Scientist: The target is ribosomal silencing factor RsfS from Alphaproteobacteria: MPKKKLITIIKDCLEEMKAQDTVILDIKDKSSIADYMVVSSGTSTRHVSSIADKIQRTLKTSSCKNIKVEGLQNCDWVLIDALDVIVNIFKPEVREFYMIEKIWSENLVLDTKKSLGT

The starting nanobody is: EVQLLESGGGEVQPGGSLRLSCAASGFFFFLLPMSWYRQAPGKQREWVSTINPNGNTDYAESVKGRFTISRDNAKNTLYLQMSSLRAEDTAVYYCAKGQPTFDDDPFVEVDYWGQGTLVTVKP

Predicted structure:
């Protein structure tokens, strides 16, 4: 599956589900596991769960195989392994605690809303 | 298939040093909390140290100032540098994978364990 198509599918799911403060990080030079990391927020555990479910269902219908998900038990932080893209959906306070978008000490954030041409 | 493989244990004199390694695979190592635990003969397994994905570290009081946890995300490897070793540090040391969950407690909920590596501090 083309990487741009996968990112677009995930962005559309996040937008449809009204996820907040979505950030896409290019990690091709930082990790051999994935090319992009997506970080976004839901307003509640139920909202996080609903966003994660939407992404999982949409990716499965798009022939994305072997999607792995962690964190569904509590839904404070759900991690979705979509192979070339890693998706993290947080409650806001959990996101502030871990600050995973700063793991590589680079704080440049791609504007994912309109600038990527969805 | 999560795999955690510890190495670096051995025998050492009191005051000596050892560096433990844990090779990790099958999960997003760089995103998850990782910990070391230890189990001395006849005792319960006890928490030693945790490193969070944001780089923050925490230590059991008994090892503060003597042990340093670190991670190499490029190599998917967790480390424990042990210095000023004492007889009470003799134990099997376990690498432990945390879950993506929020917890104020420095003890991270563990879902996978390694097989352990033995550290023996001789009298």
């Amino acid at each position: 599956m083309p990487k741009k198509k996968l990112i677009t599918i995930i962005k559309d799911c996040l937008e449809e589900m009204k996820a907040q403060d979505t950030v896409i990080l290019d990690i091709k030079d930082k990790s051999s596991i994935a090319d992009y990391m997506v970080v976004s927020s839901g307003t509640s555990t139920r909202h996080v769960s609903s966003i994660a479910d939407k992404i999982q269902r949409t990716l499965k219908t798009s022939s994305c195989k072997n999607i792995k998900v962690e964190g569904l038990q509590n839904c404070d932080w759900v991690l979705i392994d979509a192979l070339d893209v890693i998706v993290n959906i947080f409650k806001p306070e959990v996101r502030e605690f871990y600050m995973i978008e700063k793991i590589w000490s680079e704080n440049l954030v791609l504007d994912t809303k309109k600038s990527l041409g969805t | 298939e999560v795999q955690l493989l510890e190495s670096g244990g051995g025998e050492v004199q009191p005051g000596g040093s050892l560096r433990l390694s844990c090779a990790a695979s099958g999960f997003f190592f760089f995103l998850l909390p990782m910990s070391w635990y230890r189990q001395a003969p006849g005792k319960q397994r006890e928490w030693v140290s945790t490193i969070n994905p944001n780089g923050n570290t925490d230590y059991a009081e008994s090892v503060k100032g003597r042990f340093t946890i670190s991670r190499d995300n490029a190599k998917n490897t967790l480390y424990l540098q042990m210095s000023s070793l004492r007889a009470e540090d003799t134990a099997v040391y376990y690498c432990a994978k945390g879950q993506p969950t929020f917890d104020d407690d420095p003890f991270v909920e563990v879902d996978y364990w390694g097989q352990g590596t033995l550290v023996t501090v001789k009298p």

Colleague: All structures and binding outcomes here are computed, not measured.

Scientist: Numbering sequentially along each chain, what does D104P in the binder's CDR3 do?

Colleague: It ranks far better than the start and becomes the current lead. Neither Asp104 nor Pro104 holds a steady contact with the target, but nearby binder Thr101 and the backbone of binder Phe102 both gain hydrogen bonds to target Asp76. Proline restricts the backbone, so it may shape the loop to present those groups.

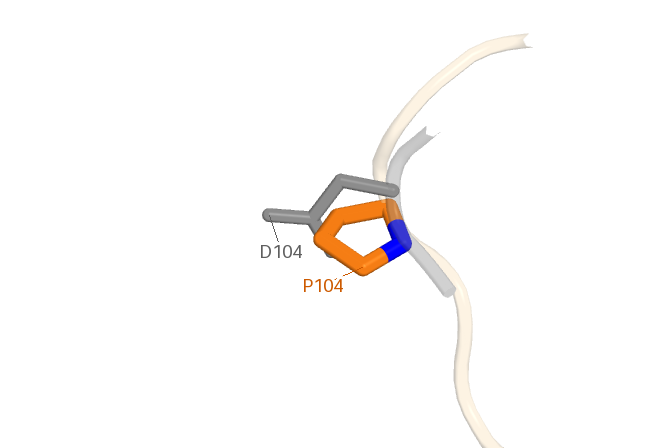
Close-up of D104P, with the old side chain gray and the new one orange; target residues, blue in close-ups, are too distant to appear here. Here and below, any dashes link polar atoms that lie close in one sampled model; the description keeps to bonds found in a majority of the models.

Scientist: With Pro104 in place, what about F28P in CDR1?

Colleague: It ranks about the same, so the current lead keeps Phe28. That ring lies against target Ile33, Leu79, Asp81 and Ile86, while proline reaches only Leu79 and Ile86. Binder Leu32 and Pro33 also lose target Trp77, and Pro33 loses target Tyr98. The contacts don't explain why this costs so little, but a large ring appears dispensable here.

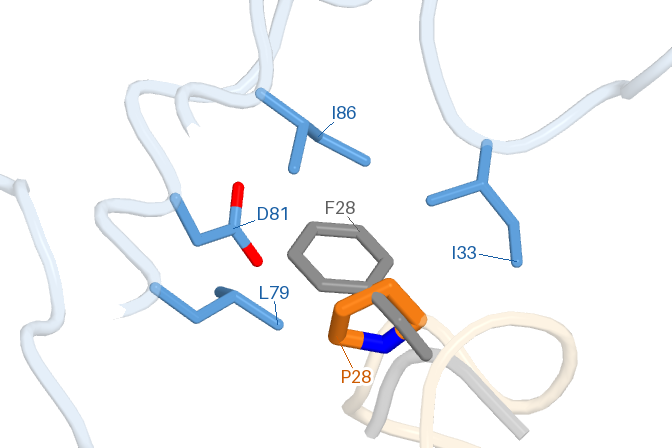
F28P with target Ile33, Leu79, Asp81 and Ile86.

Scientist: How does N54F in CDR2 fare together with Q99S in CDR3?

Colleague: By the model, that design is far less likely to bind, and both swaps are dropped. Binder Asn54 hydrogen-bonds to the backbone of target Phe97 and rests on Tyr98, whereas binder Gln99 only grazes target Gln73. The variant has no reliable placement on the target. Losing the hydrogen bond is a plausible cause, though this step cannot separate the swaps.

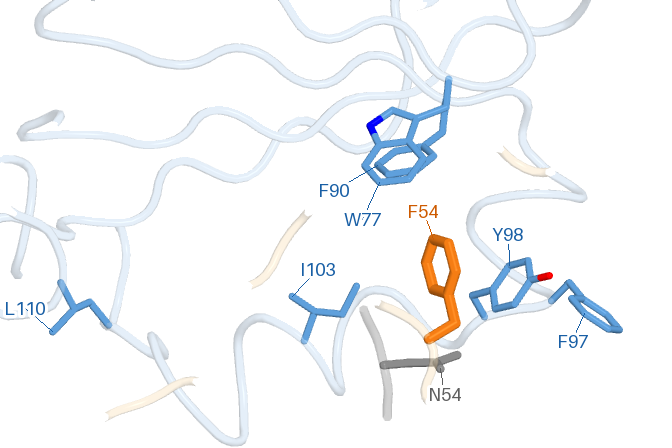
N54F with target residues including Trp77, Phe97 and Tyr98.

Scientist: And K97R, at the base of CDR3?

Colleague: It ranks far worse than the current lead, so Lys97 stays. The lysine forms a salt bridge with target Glu70, and with arginine the model finds no convincing arrangement. Since both are positive, charge alone seems insufficient. Arginine's longer, broader side chain may not fit.

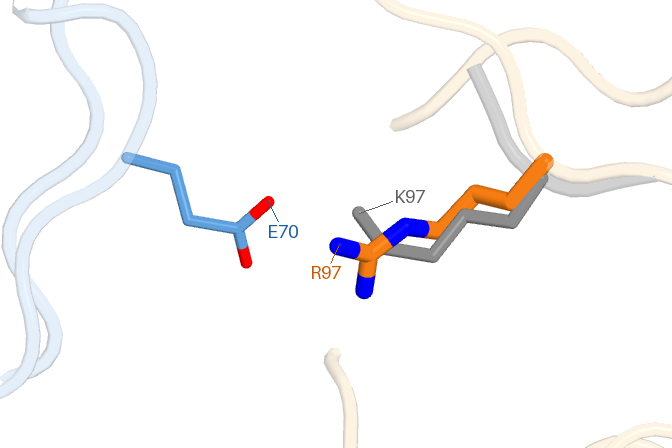
K97R laid onto the earlier design's pose, with target Glu70.

Scientist: What happens with P100L in CDR3?

Colleague: It is expected to be a much weaker binder and is set aside. Binder Pro100 nestles against target Glu70, Gly71 and Trp77, while leucine's contacts cannot be predicted with confidence. Proline rings often sit well against aromatic ones, and leucine could spoil that fit while loosening the loop.

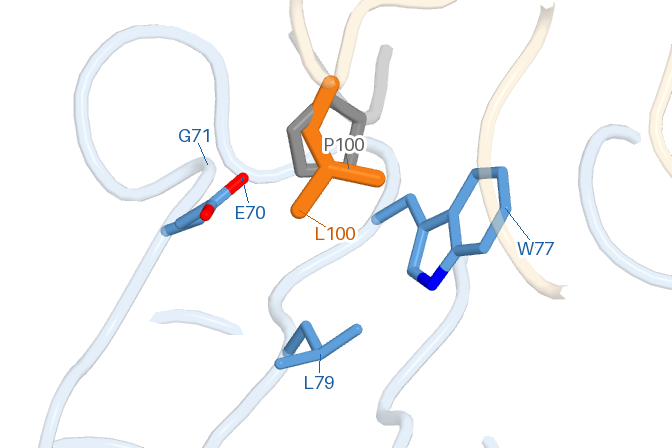
P100L with target Glu70, Gly71, Trp77 and Leu79.

Scientist: What does N54F do alone?

Colleague: It ranks far worse, so Asn54 remains. No dependable complex emerges, showing that this swap is damaging even without Q99S. Phenylalanine might still lie against target Tyr98, but its side chain cannot hydrogen-bond to the backbone of target Phe97, and its bulk may crowd the site.

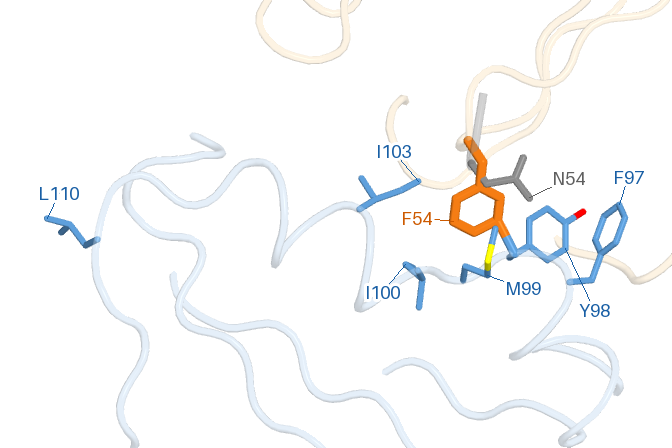
N54F with target residues including Phe97, Tyr98 and Ile100.

Scientist: Suppose N54M is paired with F102M in CDR3?

Colleague: The model makes binding much less likely, and neither is kept. Binder Phe102 normally contacts Val94 and Phe97 on a helical part of the target, with its backbone bonded to target Asp76. The methionines' positions are uncertain. Met54 lacks the amide that bonds to the target backbone, which could explain the result, but Met102 may contribute.

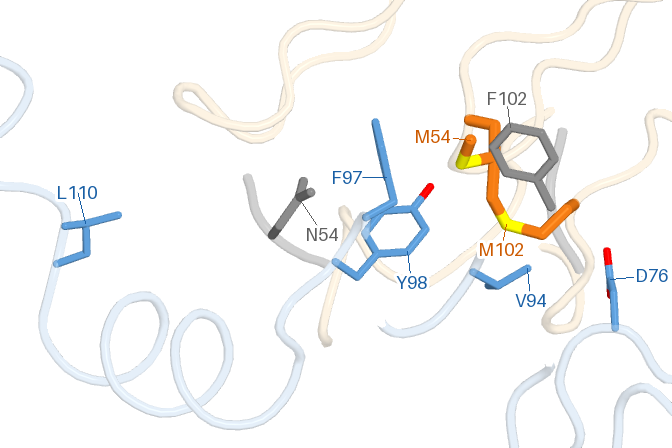
F102M and N54M with target Asp76, Val94, Phe97, Tyr98 and Leu110.

Scientist: How about L32R in CDR1 with N54S?

Colleague: This pair ranks far worse, leaving the current lead unchanged. Binder Leu32 touches target Trp77, and the variant gives no trustworthy contacts for comparison. Arginine brings charge to a nonpolar contact, while serine, though polar, may be too short to reproduce Asn54's hydrogen bond. Either or both could be responsible.

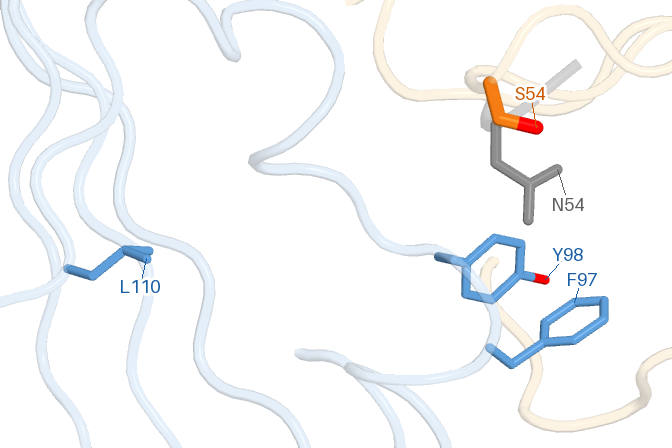
N54S with target Phe97, Tyr98 and Leu110.

Scientist: What comes of F30Y in CDR1 plus G55N in CDR2?

Colleague: A much weaker binder is expected, so both are discarded. Binder Phe30 sits among target Ile33, Ile86, Ile103 and Trp104, and binder Gly55 makes no lasting contact. The model cannot settle on a complex for the variant. Tyrosine's hydroxyl may be costly to bury in that hydrophobic patch, or CDR2 may need glycine's backbone freedom.

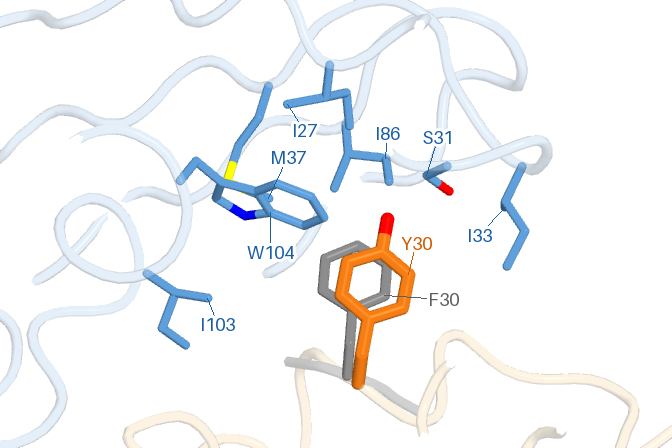
F30Y with target residues including Ile33, Ile86, Ile103 and Trp104.

Scientist: And L31T, also in CDR1?

Colleague: It ranks worse, and Leu31 is retained. Leucine reaches Met37, Leu79 and Ile86 on the target's strands, whereas threonine merely brushes target Trp77. Binder Phe28 also loses target Asp81, and binder Pro33 loses target Tyr98. A shorter, more polar side chain probably leaves this hydrophobic surface poorly covered.

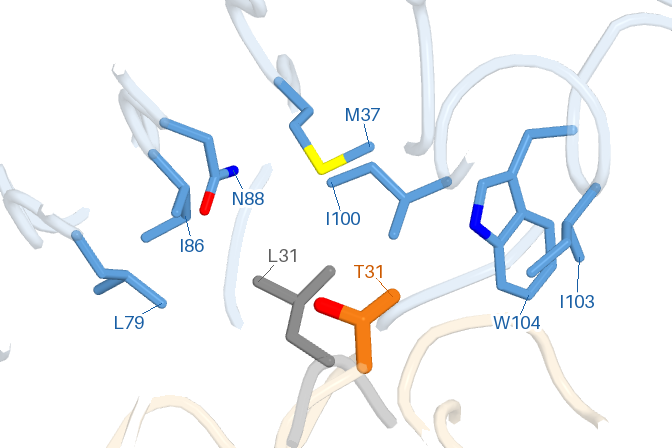
L31T with target residues including Met37, Leu79 and Ile86.

Scientist: What is the effect of F107G in CDR3?

Colleague: The design is more likely to bind, by the model, and becomes the current lead, carrying Pro104 and Gly107. Neither phenylalanine nor glycine consistently touches the target, so the contacts don't explain the gain. Glycine may let the loop turn more easily, but that is conjecture.

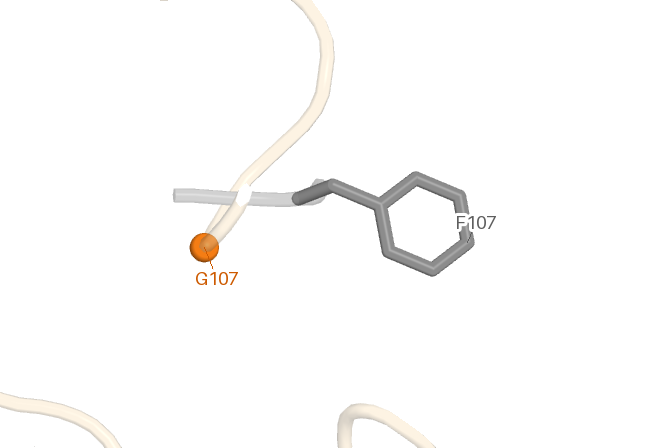
F107G, with no target residue near enough to be drawn.

Scientist: From there, how do P33G in CDR1 and T101R in CDR3 do?

Colleague: Together they rank far worse and are not carried forward. Binder Pro33 lies against target Trp77 and Tyr98. Binder Thr101 hydrogen-bonds to target Asn74 and Asp76 and, through its backbone, to Tyr98. The variant sits differently on the target, with neither new residue making steady contact. Glycine removes a packing surface and arginine may be too long for threonine's polar site, but their effects are not separated.

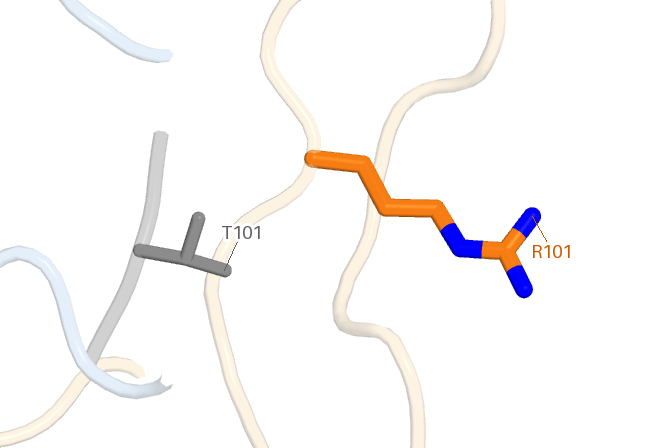
T101R, with the old binder laid onto the new pose and no target residue near enough to be drawn.

Scientist: What about F28L with F102L?

Colleague: This is expected to be a stronger binder, and both swaps join the current lead. Binder Leu28 keeps target Leu79, Asp81 and Ile86 but gives up Ile33. Binder Leu102 preserves the backbone bond to target Asp76 and the contacts with Val94 and Phe97, and adds Tyr98. Meanwhile, binder Leu31 loses target Met37 and Ile86, and binder Leu32 loses target Trp77. A better fit against the helix may outweigh those losses, though neither swap can be credited alone.

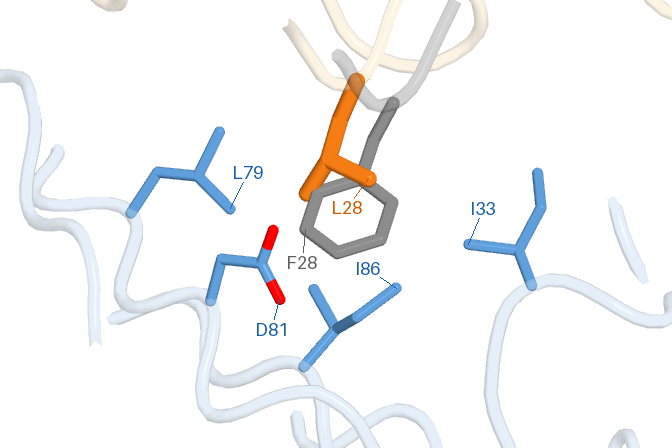
F28L with target Ile33, Leu79, Asp81 and Ile86.

Scientist: And if L28F is combined with T101I?

Colleague: Binding is far less likely in the model, so the current lead stands. Neither new residue can be placed reliably. Phe28 is tolerated in earlier leads, so suspicion falls on Ile101, although this step doesn't isolate it. Isoleucine is branched like threonine but lacks a hydroxyl for target Asn74 and Asp76.

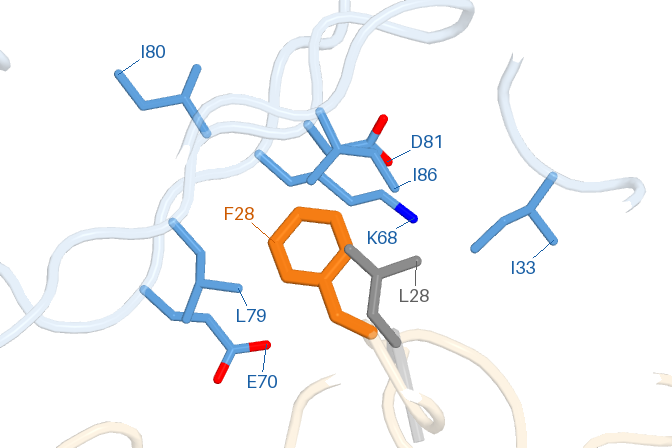
L28F with target residues including Ile33, Leu79, Asp81 and Ile86.

Scientist: How does P100L fare in the current lead?

Colleague: It ranks far worse here too, and Pro100 stays. Proline still meets target Glu70, Gly71 and Trp77, and leucine again yields no credible complex. The same result in two backgrounds suggests that proline's compact, rigid ring matters more than hydrophobic bulk.

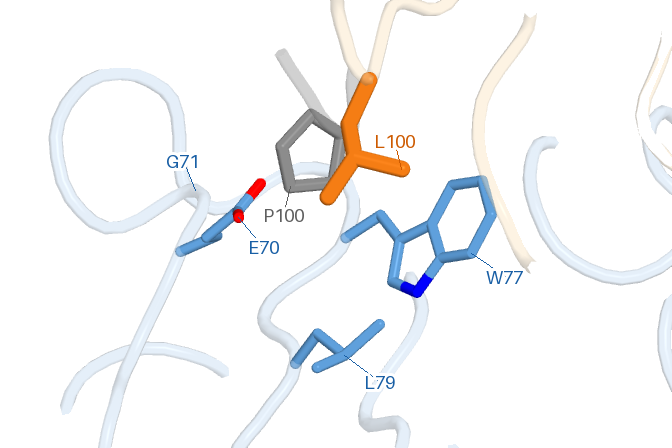
P100L beside target Glu70, Gly71, Trp77 and Leu79.

Scientist: Which design ranks best overall?

Colleague: The one carrying F28L, F102L, D104P and F107G, which ranks far better than the start and has a confidently predicted interface: EVQLLESGGGEVQPGGSLRLSCAASGFLFFLLPMSWYRQAPGKQREWVSTINPNGNTDYAESVKGRFTISRDNAKNTLYLQMSSLRAEDTAVYYCAKGQPTLDPDPGVEVDYWGQGTLVTVKP

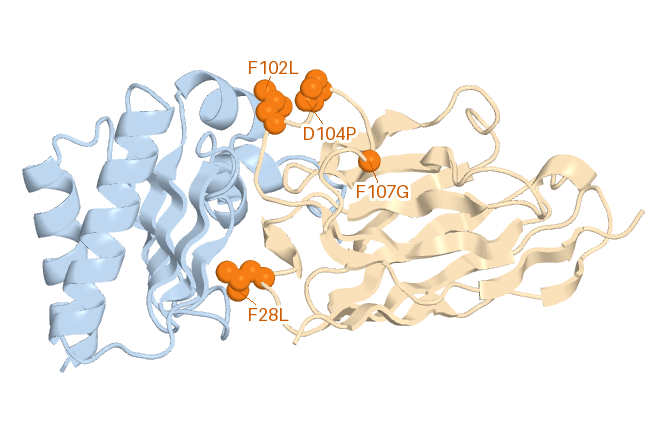
The whole final complex, with the target pale blue, the binder pale orange and side chains that differ from the start as orange spheres.

Scientist: So what does this target want from a binder?

Colleague: The predictions favor hydrophobic CDR1 side chains, with binder Leu28, Phe30 and Leu31 together covering target Ile33, Leu79, Ile86, Ile100 and Trp104. Position 28 tolerates several shapes, but threonine at 31 is disfavored. In CDR2, binder Asn52, Pro53 and Asn54 gather around target Tyr98, with the small amide at 54 bonding to the backbone of target Phe97 and Tyr98.

In CDR3, they favor Lys97 for target Glu70, Pro100 against target Trp77, Thr101 for target Asn74 and Asp76, and a hydrophobic residue such as Leu102 against target Val94 and Phe97. Binder Pro104 and Gly107 help without steady contact, perhaps through loop shape.

The clearest things to avoid in the binder are phenylalanine at 54, arginine at 97 and leucine at 100. Replacing Phe30, Pro33 or Thr101 also looks risky, though that evidence comes only from paired swaps.